# A helical minibinder against TrbI

The starting design was an 82-residue minibinder that laid two helices against a mostly helical surface of TrbI, a type-F conjugative transfer system protein from Pseudomonadota. All structures and changes in binding described here were computed, and none was measured at the bench.

Target sequence: MTARDWMFILLANSVLTLGAVGLYHYLSIDRQIRIGVVDLASVYREKEQQFSKLVANGNATDDDRKKAVAAAQDFAKTLPAALASLSNECGCVVLLGNAVASRTAQVQDLTPLLRAKVGM

Starting design: SEIEELKEEIKEVEELIIEAYRKFVGSLFLINEIEENLGDDEEGKRERKELEKIKEEVLEELNFLFEKHKELVKKLKEAEAA

This is the structural model for those sequences.
Amino acid sequence: MTARDWMFILLANSVLTLGAVGLYHYLSIDRQIRIGVVDLASVYREKEQQFSKLVANGNATDDDRKKAVAAAQDFAKTLPAALASLSNECGCVVLLGNAVASRTAQVQDLTPLLRAKVGM
Amino acid sequence: SEIEELKEEIKEVEELIIEAYRKFVGSLFLINEIEENLGDDEEGKRERKELEKIKEEVLEELNFLFEKHKELVKKLKEAEAA
Repeated sequence: MTARDWMFILLANSVLTLGAVGLYHYLSIDRQIRIGVVDLASVYREKEQQFSKLVANGNATDDDRKKAVAAAQDFAKTLPAALASLSNECGCVVLLGNAVASRTAQVQDLTPLLRAKVGM
Repeated sequence: SEIEELKEEIKEVEELIIEAYRKFVGSLFLINEIEENLGDDEEGKRERKELEKIKEEVLEELNFLFEKHKELVKKLKEAEAA
């Protein structure tokens, strides 16, 4: 084998090594993705319960029922905006429900923040 | 007994009220999503109009159920006072 052959082998290995290190570096950076979890079903059930308490009792007035319908309209308008703002505020990927199998330091519960944004 | 039948009817109406609430809020969520994602194209406008009609129909159903609930509660109070 000639010196040129050895130089090609060393150059090829160096390029592959640098490429592999660079790819590994980019993959390791992506492992720092933060995740936020929101229990949307809980928020929805609480709004249903608030609605039910206001309109499904023996002392409900026509004013209580108007307020309940207005609150339902307000919830429907505010919830999508609140959900959209969560990812911006936490700087994270927002998942709905119980999609996360485990809760680690990289997973935060955003449900209290959502409740605050929809007036809970 | 009459009282127990009235309590059962009231419970049934209350369940229908919650179902109507789900339809009402669900229709509003879909209307808002169409407004944000589809903009002014003709398909988006037609779909919004259909959802607005459903929303209005559900609101009329909800008001009907409110009146029925009021009537049943009044009858229950009268039966319990006897």

Helix 1 supplied much of the interface. Its Ile17, Tyr21, Phe24, Val25 and Phe29 covered a largely hydrophobic strip running from the target's Phe51 to Pro80, while Arg22 formed a salt bridge with target Glu48. Helix 2 set Phe66 against target Phe51 and Val55, then ran past the target's Ala56–Asn59 loop and the charged Asp62 and Arg65. This design was the first parent, the running best on which swaps were made.

## The charged edge and the hydrophobic strip

The first design combined K70R and K77E. The binder's Lys70 had formed a salt bridge with target Asp62 beside Arg65, and its Lys77 had hydrogen-bonded to target Asn59 and the Gly58 backbone. Computed binding fell sharply, and no reliable pose emerged. Glutamate cannot donate lysine's hydrogen bonds, and arginine may have crowded target Arg65, so either swap could have been responsible.

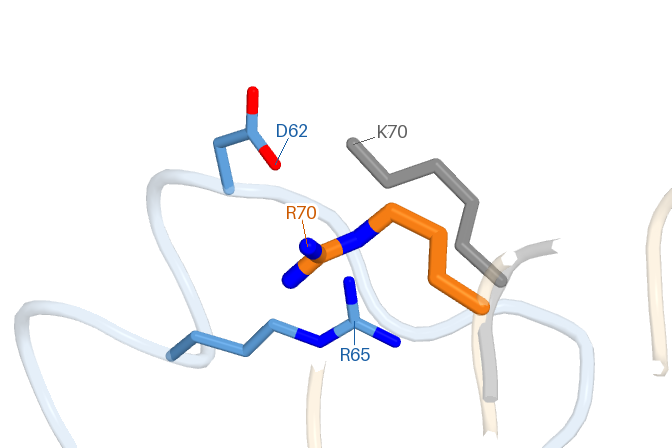
K70R overlaid on the parent's pose near target Asp62 and Arg65, with the old side chain gray, the new one orange and target residues blue. In every panel, a dashed line is a polar contact in that particular model; the description keeps to bonds found in a majority of the models.

Next came F29E, N32S and D41S. Phe29 had rested on target Phe75, Ala76, Leu79 and Pro80, Asn32 had grazed that proline, and Asp41, in the binder's loop, had no lasting contact. The design was predicted to bind far worse and could not be placed with confidence. Pushing a carboxylate into a hydrophobic patch was the likeliest cost.

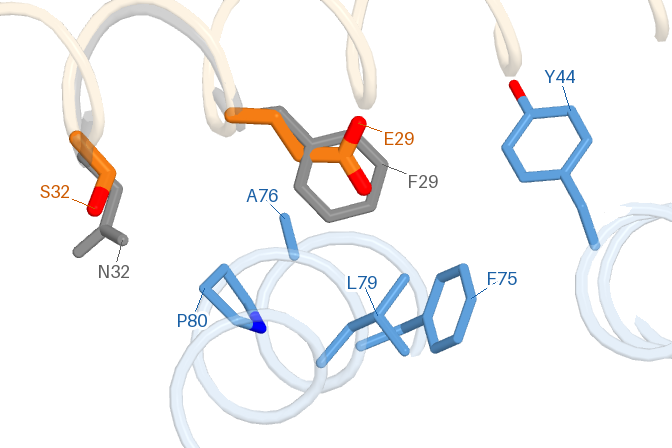
F29E and N32S overlaid on the parent's pose, with target Tyr44, Phe75, Ala76, Leu79 and Pro80.

Y21W and F66Q changed two central aromatics. Tyr21 had touched target Glu48, Phe51 and Ala72; Phe66 had met target Phe51, Val55, Arg65 and Val69, with a backbone hydrogen bond to that arginine. The pair came out far behind in the prediction. Tryptophan reached target Phe51, Val55, Ala68, Val69 and Ala72, but glutamine kept only Val55 and Arg65, and the binder's Lys70 lost its salt bridge. Added bulk on one helix and polarity on the other may have unseated helix 2.

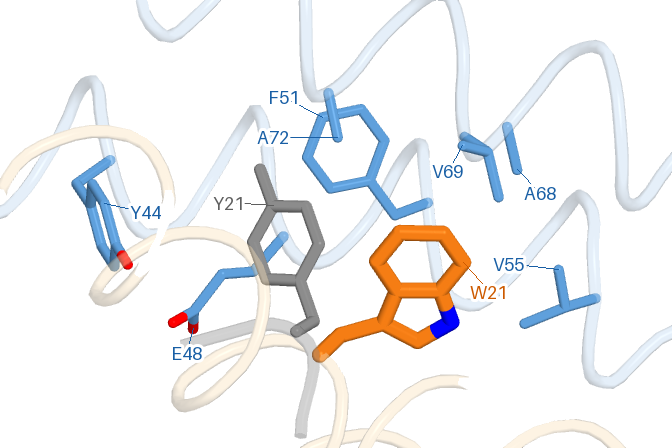
Y21W among target Glu48, Phe51, Val55, Ala68, Val69 and Ala72.

Another design paired V25F with F29E. Val25 had sat against target Tyr44 and Phe75, next to the patch under the binder's Phe29. It underperformed badly in silico, with no dependable pose. The recurrence of F29E strengthened the suspicion against a charge there, though that swap was never tested alone.

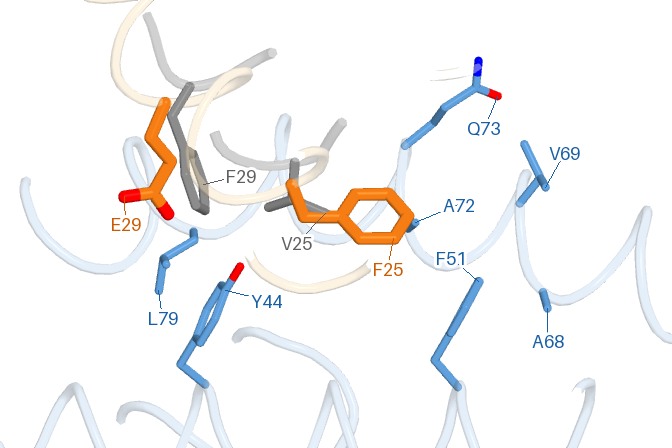
V25F and F29E overlaid on the parent's pose, near target Tyr44, Phe51, Ala72 and Leu79.

V25L and F66Q altered the valine facing target Tyr44 and Phe75 and the ring spanning target Phe51 and Val69. Computed binding dropped steeply, leaving the pose uncertain. F66Q was again a plausible cause, although leucine may also have fitted poorly in the valine's place.

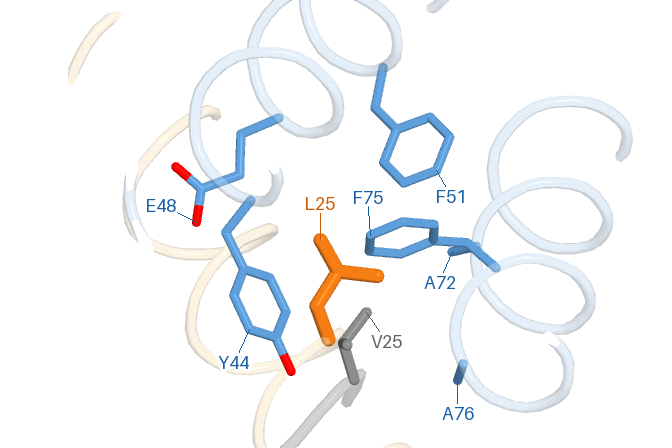
V25L with target Tyr44, Glu48, Phe51, Ala72, Phe75 and Ala76.

Y21K, L62K and H69Y came together. Tyr21 had covered target Phe51, Leu62 had just brushed it, and His69 had leaned on target Ala56 and Asn57. This design was predicted to bind worse. It adopted a different pose in which none of the new side chains held a steady contact, perhaps because two lysines were too costly to bury near a phenyl ring.

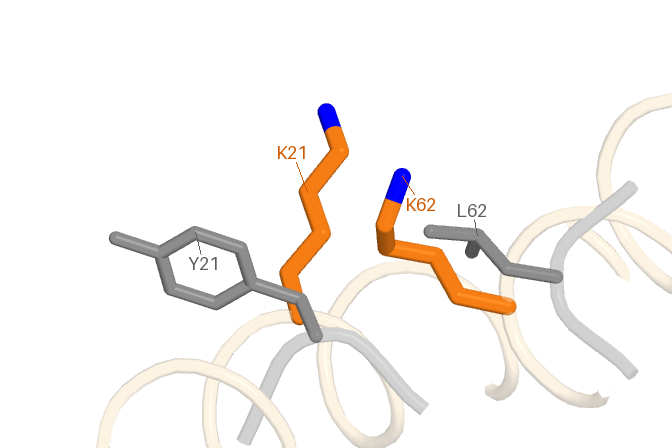
Y21K and L62K with the parent overlaid on the new pose and no target residue near enough to draw.

## Along the rims

L28E and H69R changed the leucine lying on target Gln73 and Ala76 and the histidine beside target Ala56 and Asn57. The design fell far behind in the prediction. Glutamate kept the leucine's partners and added target Lys77; arginine hydrogen-bonded to the target's Ala56 backbone but approached Arg65, suggesting repulsion. The binder's Phe29 also slipped off target Phe75 and Ala76, and its Phe66 lost the backbone hydrogen bond.

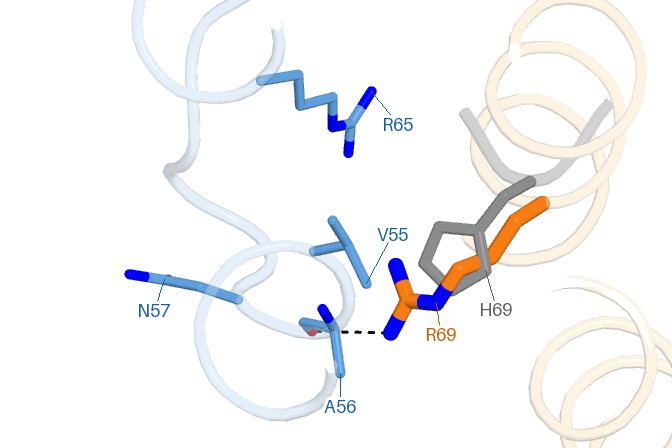
H69R beside target Val55, Ala56, Asn57 and Arg65.

E14G and F66L removed a side chain resting on target Ala56 and trimmed the broadly engaged Phe66. Computed binding stayed about level. Glycine made no steady contact, leucine touched only target Val55, and the binder's Ile17 left target Phe51. The contacts did not explain why so little changed, but position 66 apparently tolerated a smaller hydrophobic residue.

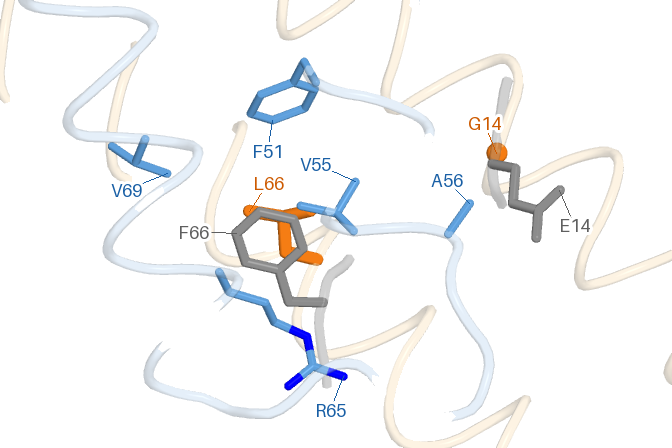
F66L and E14G with target Phe51, Val55, Ala56, Arg65 and Val69.

E14S and L28D revisited the glutamate on target Ala56 and the leucine on target Gln73 and Ala76. The design was predicted to bind about as well as the parent. Serine skimmed target Ala56, aspartate kept Ala76, and the binder's Asn32 gained a hydrogen bond to the Ala76 backbone. The binder's Phe29 and Phe66 suffered the same losses as with L28E and H69R. Since those losses and an acid at 28 were tolerated here, H69R became the stronger suspect in that earlier drop.

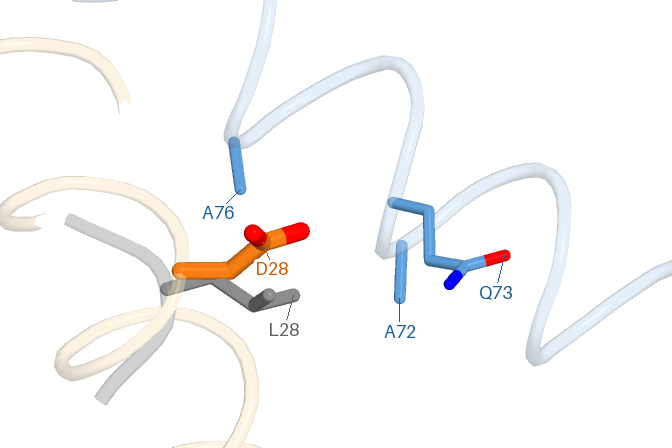
L28D against target Ala72, Gln73 and Ala76.

## Around target Phe51, Glu48 and Asp62

Y21N and F64K replaced the tyrosine on target Glu48, Phe51 and Ala72 and a phenylalanine with no regular target contact. Computed binding went up, and this design became the parent. Asn21 hydrogen-bonded to target Ser52 and touched Val55. The binder's Ile17 moved from target Phe51 to Val55 and Ala56, while its Phe24 lost some packing. A small, neutral polar residue may have let helix 1 settle more comfortably, though an indirect contribution from F64K could not be excluded.

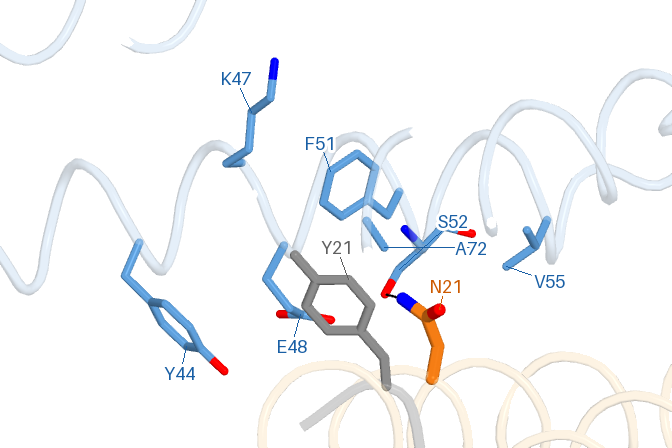
Y21N among target Glu48, Phe51, Ser52, Val55 and Ala72.

On that parent, R22Y and K70M replaced the salt-bridge partners of target Glu48 and Asp62. The design underperformed heavily in silico and gave no trustworthy pose. Neither new side chain carries a positive charge, so one or both ion pairs had probably helped hold the binder in register.

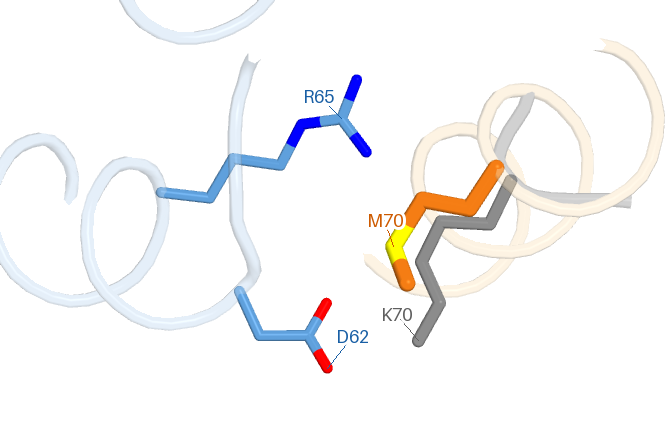
K70M overlaid on the parent's pose beside target Asp62 and Arg65.

## The two ends and the middle

L28Q, E36H and V73W followed. In the parent, Leu28 lay on target Ala72, Gln73 and Ala76, Glu36 had no stable partner, and Val73 scarcely reached target Gly58. The design came out ahead in the prediction, and all three swaps were carried forward. Gln28 hydrogen-bonded to target Gln73 and lay along Ala76 and Lys77, His36 reached target Ala84, and Trp73 covered target Asn57 and Gly58. The binder's Ile17 and Ile18 now both met target Phe51. A longer footprint and the new hydrogen bond plausibly helped, but no single swap could be credited.

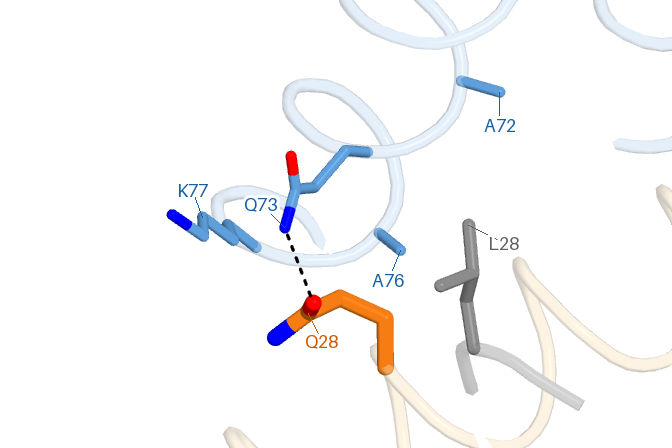
L28Q with target Ala72, Gln73, Ala76 and Lys77.

The next design carried N21W, F24Q and H69V. In the new parent, Asn21 touched target Phe51, Phe24 target Val69 and Gln73, and His69 target Ala56. Computed binding went down a long way. Tryptophan spread across target Tyr44, Lys47, Glu48, Phe51, Ala72 and Phe75, glutamine hydrogen-bonded to the target's Val69 backbone, and valine kept Ala56. The wider coverage seemingly could not offset losing the binder's Phe24 packing and Gln28 hydrogen bond.

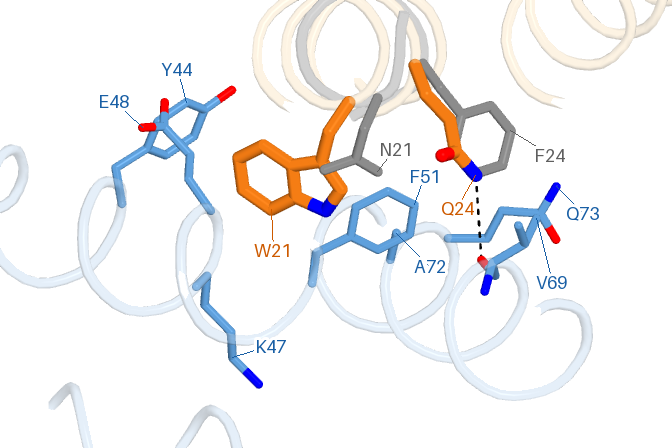
N21W and F24Q with target Tyr44, Glu48, Phe51, Val69, Ala72 and Gln73.

V25I and F66Y were small additions to the valine on target Ala72 and Phe75 and the ring on target Val55, Arg65 and Val69. The design was predicted to bind much worse, with no convincing pose. There may have been little room for the extra carbon, or no partner for the hydroxyl.

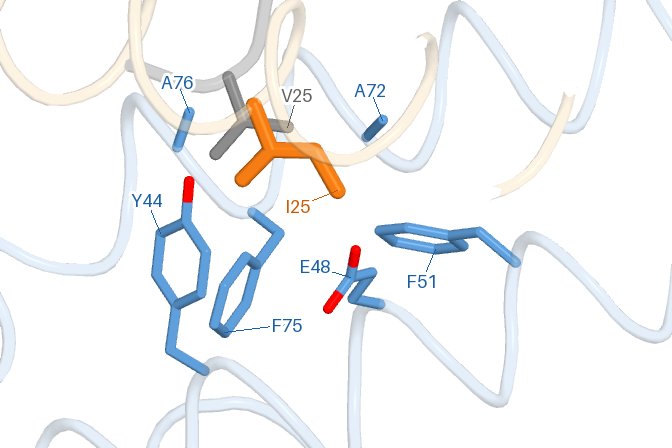
V25I with target Tyr44, Glu48, Phe51, Ala72, Phe75 and Ala76.

## Along helix 1 and across to helix 2

I17L, N32D and E33W were made together. Ile17 had touched target Phe51, Asn32 target Lys77 and Pro80, and Glu33 the same proline. The design came out behind in the prediction. Aspartate formed a salt bridge with target Lys77 and tryptophan stayed on Pro80, but leucine moved to target Val55. The binder's Glu14, Ile18 and Arg22 each lost packing, and this loosening may have outweighed the new ion pair.

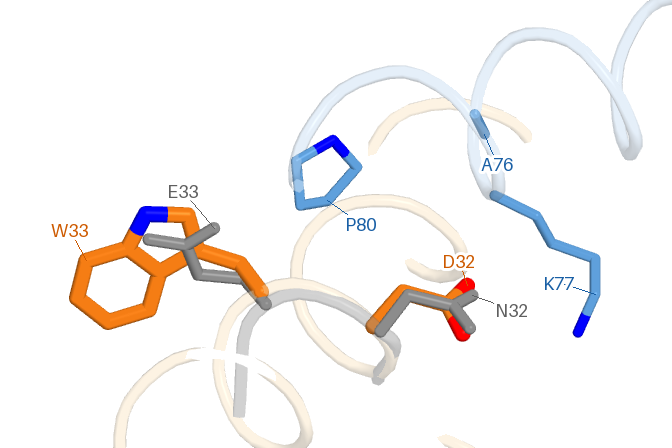
N32D and E33W near target Ala76, Lys77 and Pro80.

E14N and I18L changed the glutamate on target Ala56 and the isoleucine on target Glu48, Phe51 and Ser52. Computed binding hardly moved. Asparagine retained target Ala56, and leucine retained Phe51 and Ser52, which presumably preserved the packing that mattered.

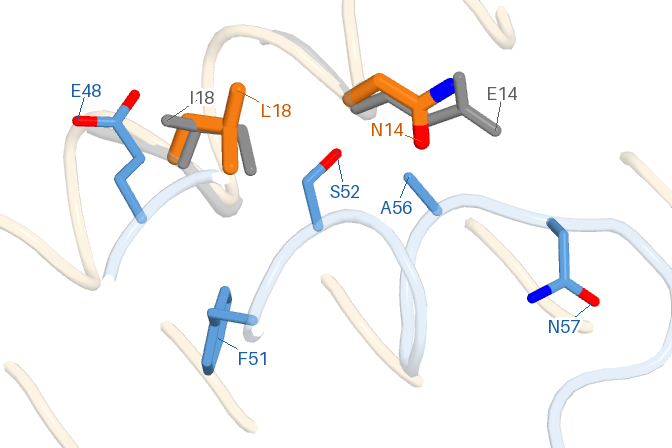
I18L and E14N with target Glu48, Phe51, Ser52, Ala56 and Asn57.

Then came N21M, L59M and K70E. Asn21 had met target Phe51, Leu59 had grazed target Val69, and Lys70 had paired with target Asp62. The design underperformed by a wide margin in silico. The methionines packed against target Phe51 and Val69, while glutamate bridged to target Arg65 but sat close to Asp62. The pose shifted, and the binder's Ile17, Arg22 and Trp73 lost contacts. The charge reversal was the likeliest cause, though not an isolated one.

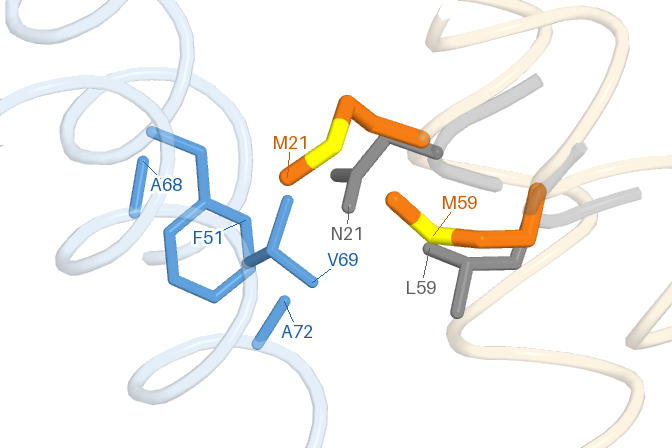
N21M and L59M with target Phe51, Ala68, Val69 and Ala72.

V25F, E33K and V58A altered the valine on target Ala72 and Phe75, the glutamate on target Pro80, and a valine without a steady partner. The design drew roughly level with the parent in the prediction. In a shifted pose, Phe25 met target Tyr44, Lys47, Glu48, Phe51 and Ala72, Lys33 reached target Leu96, and Asn21 hydrogen-bonded to target Ser52. These gains may have balanced losses at the binder's Glu14, Ile17 and Ile18. A large residue could evidently fit at 25 when the binder moved.

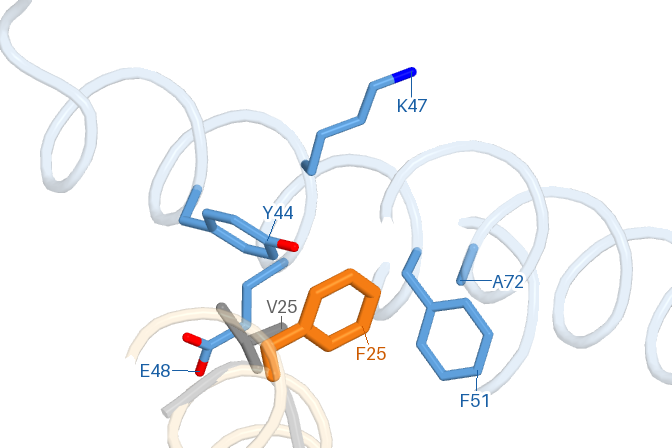
V25F with the parent overlaid on the new pose, among target Tyr44, Lys47, Glu48, Phe51 and Ala72.

E14L and W73T both faced the target's loop, where the binder's Glu14 had touched Ala56 and its Trp73 had covered Asn57 and Gly58. Predicted binding was essentially unchanged, and the parent stayed. Leucine kept target Ala56 and threonine kept only Gly58, suggesting that the large ring was dispensable.

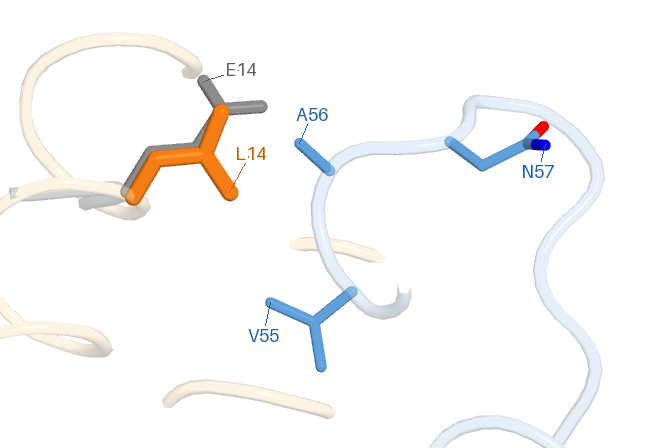
E14L beside target Val55, Ala56 and Asn57.

## The interface as a whole

The best design overall carried Y21N and F64K together with L28Q, E36H and V73W. It was predicted to bind better than the start, with a confidently modelled interface.

Final design: SEIEELKEEIKEVEELIIEANRKFVGSQFLINEIEHNLGDDEEGKRERKELEKIKEEVLEELNKLFEKHKELWKKLKEAEAA

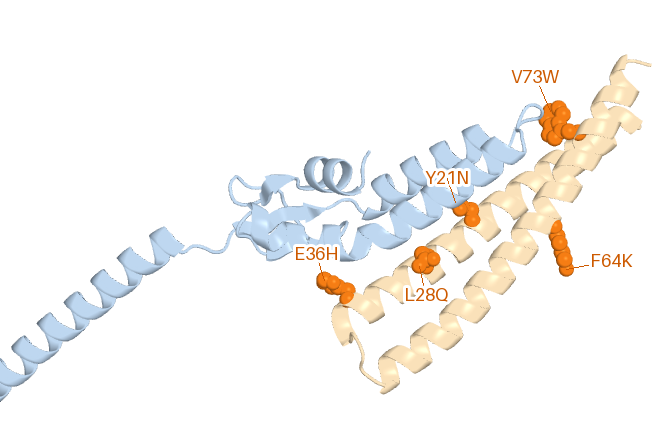
The final complex, with the target pale blue, the binder pale orange and side chains that differ from the start as orange spheres.

The predictions favored a hydrophobic core: binder Ile17 and Ile18 on target Phe51, Phe24 on target Val69, Val25 on target Ala72 and Phe75, Phe29 on target Leu79 and Pro80, and Phe66 on target Val55 and Val69. Leucine was tolerated at binder positions 18 and 66. Around that core, they favored keeping binder Arg22 and Lys70 opposite target Glu48 and Asp62, and a hydrogen-bond donor at binder position 77 for the target's loop. Neutral amides suited binder positions 21 and 28, and histidine at 36 extended the footprint, while 14 and 73 accepted varied side chains.

Because swaps always came in groups, the warnings remain inferences. On the binder, the predictions argued against an acid at 29, glutamine or tyrosine at 66, tryptophan or lysine at 21, arginine at 69, and replacing Lys70, even with arginine. They favored side chains that preserved the core and its flanking salt bridges over those that merely touched more of the target.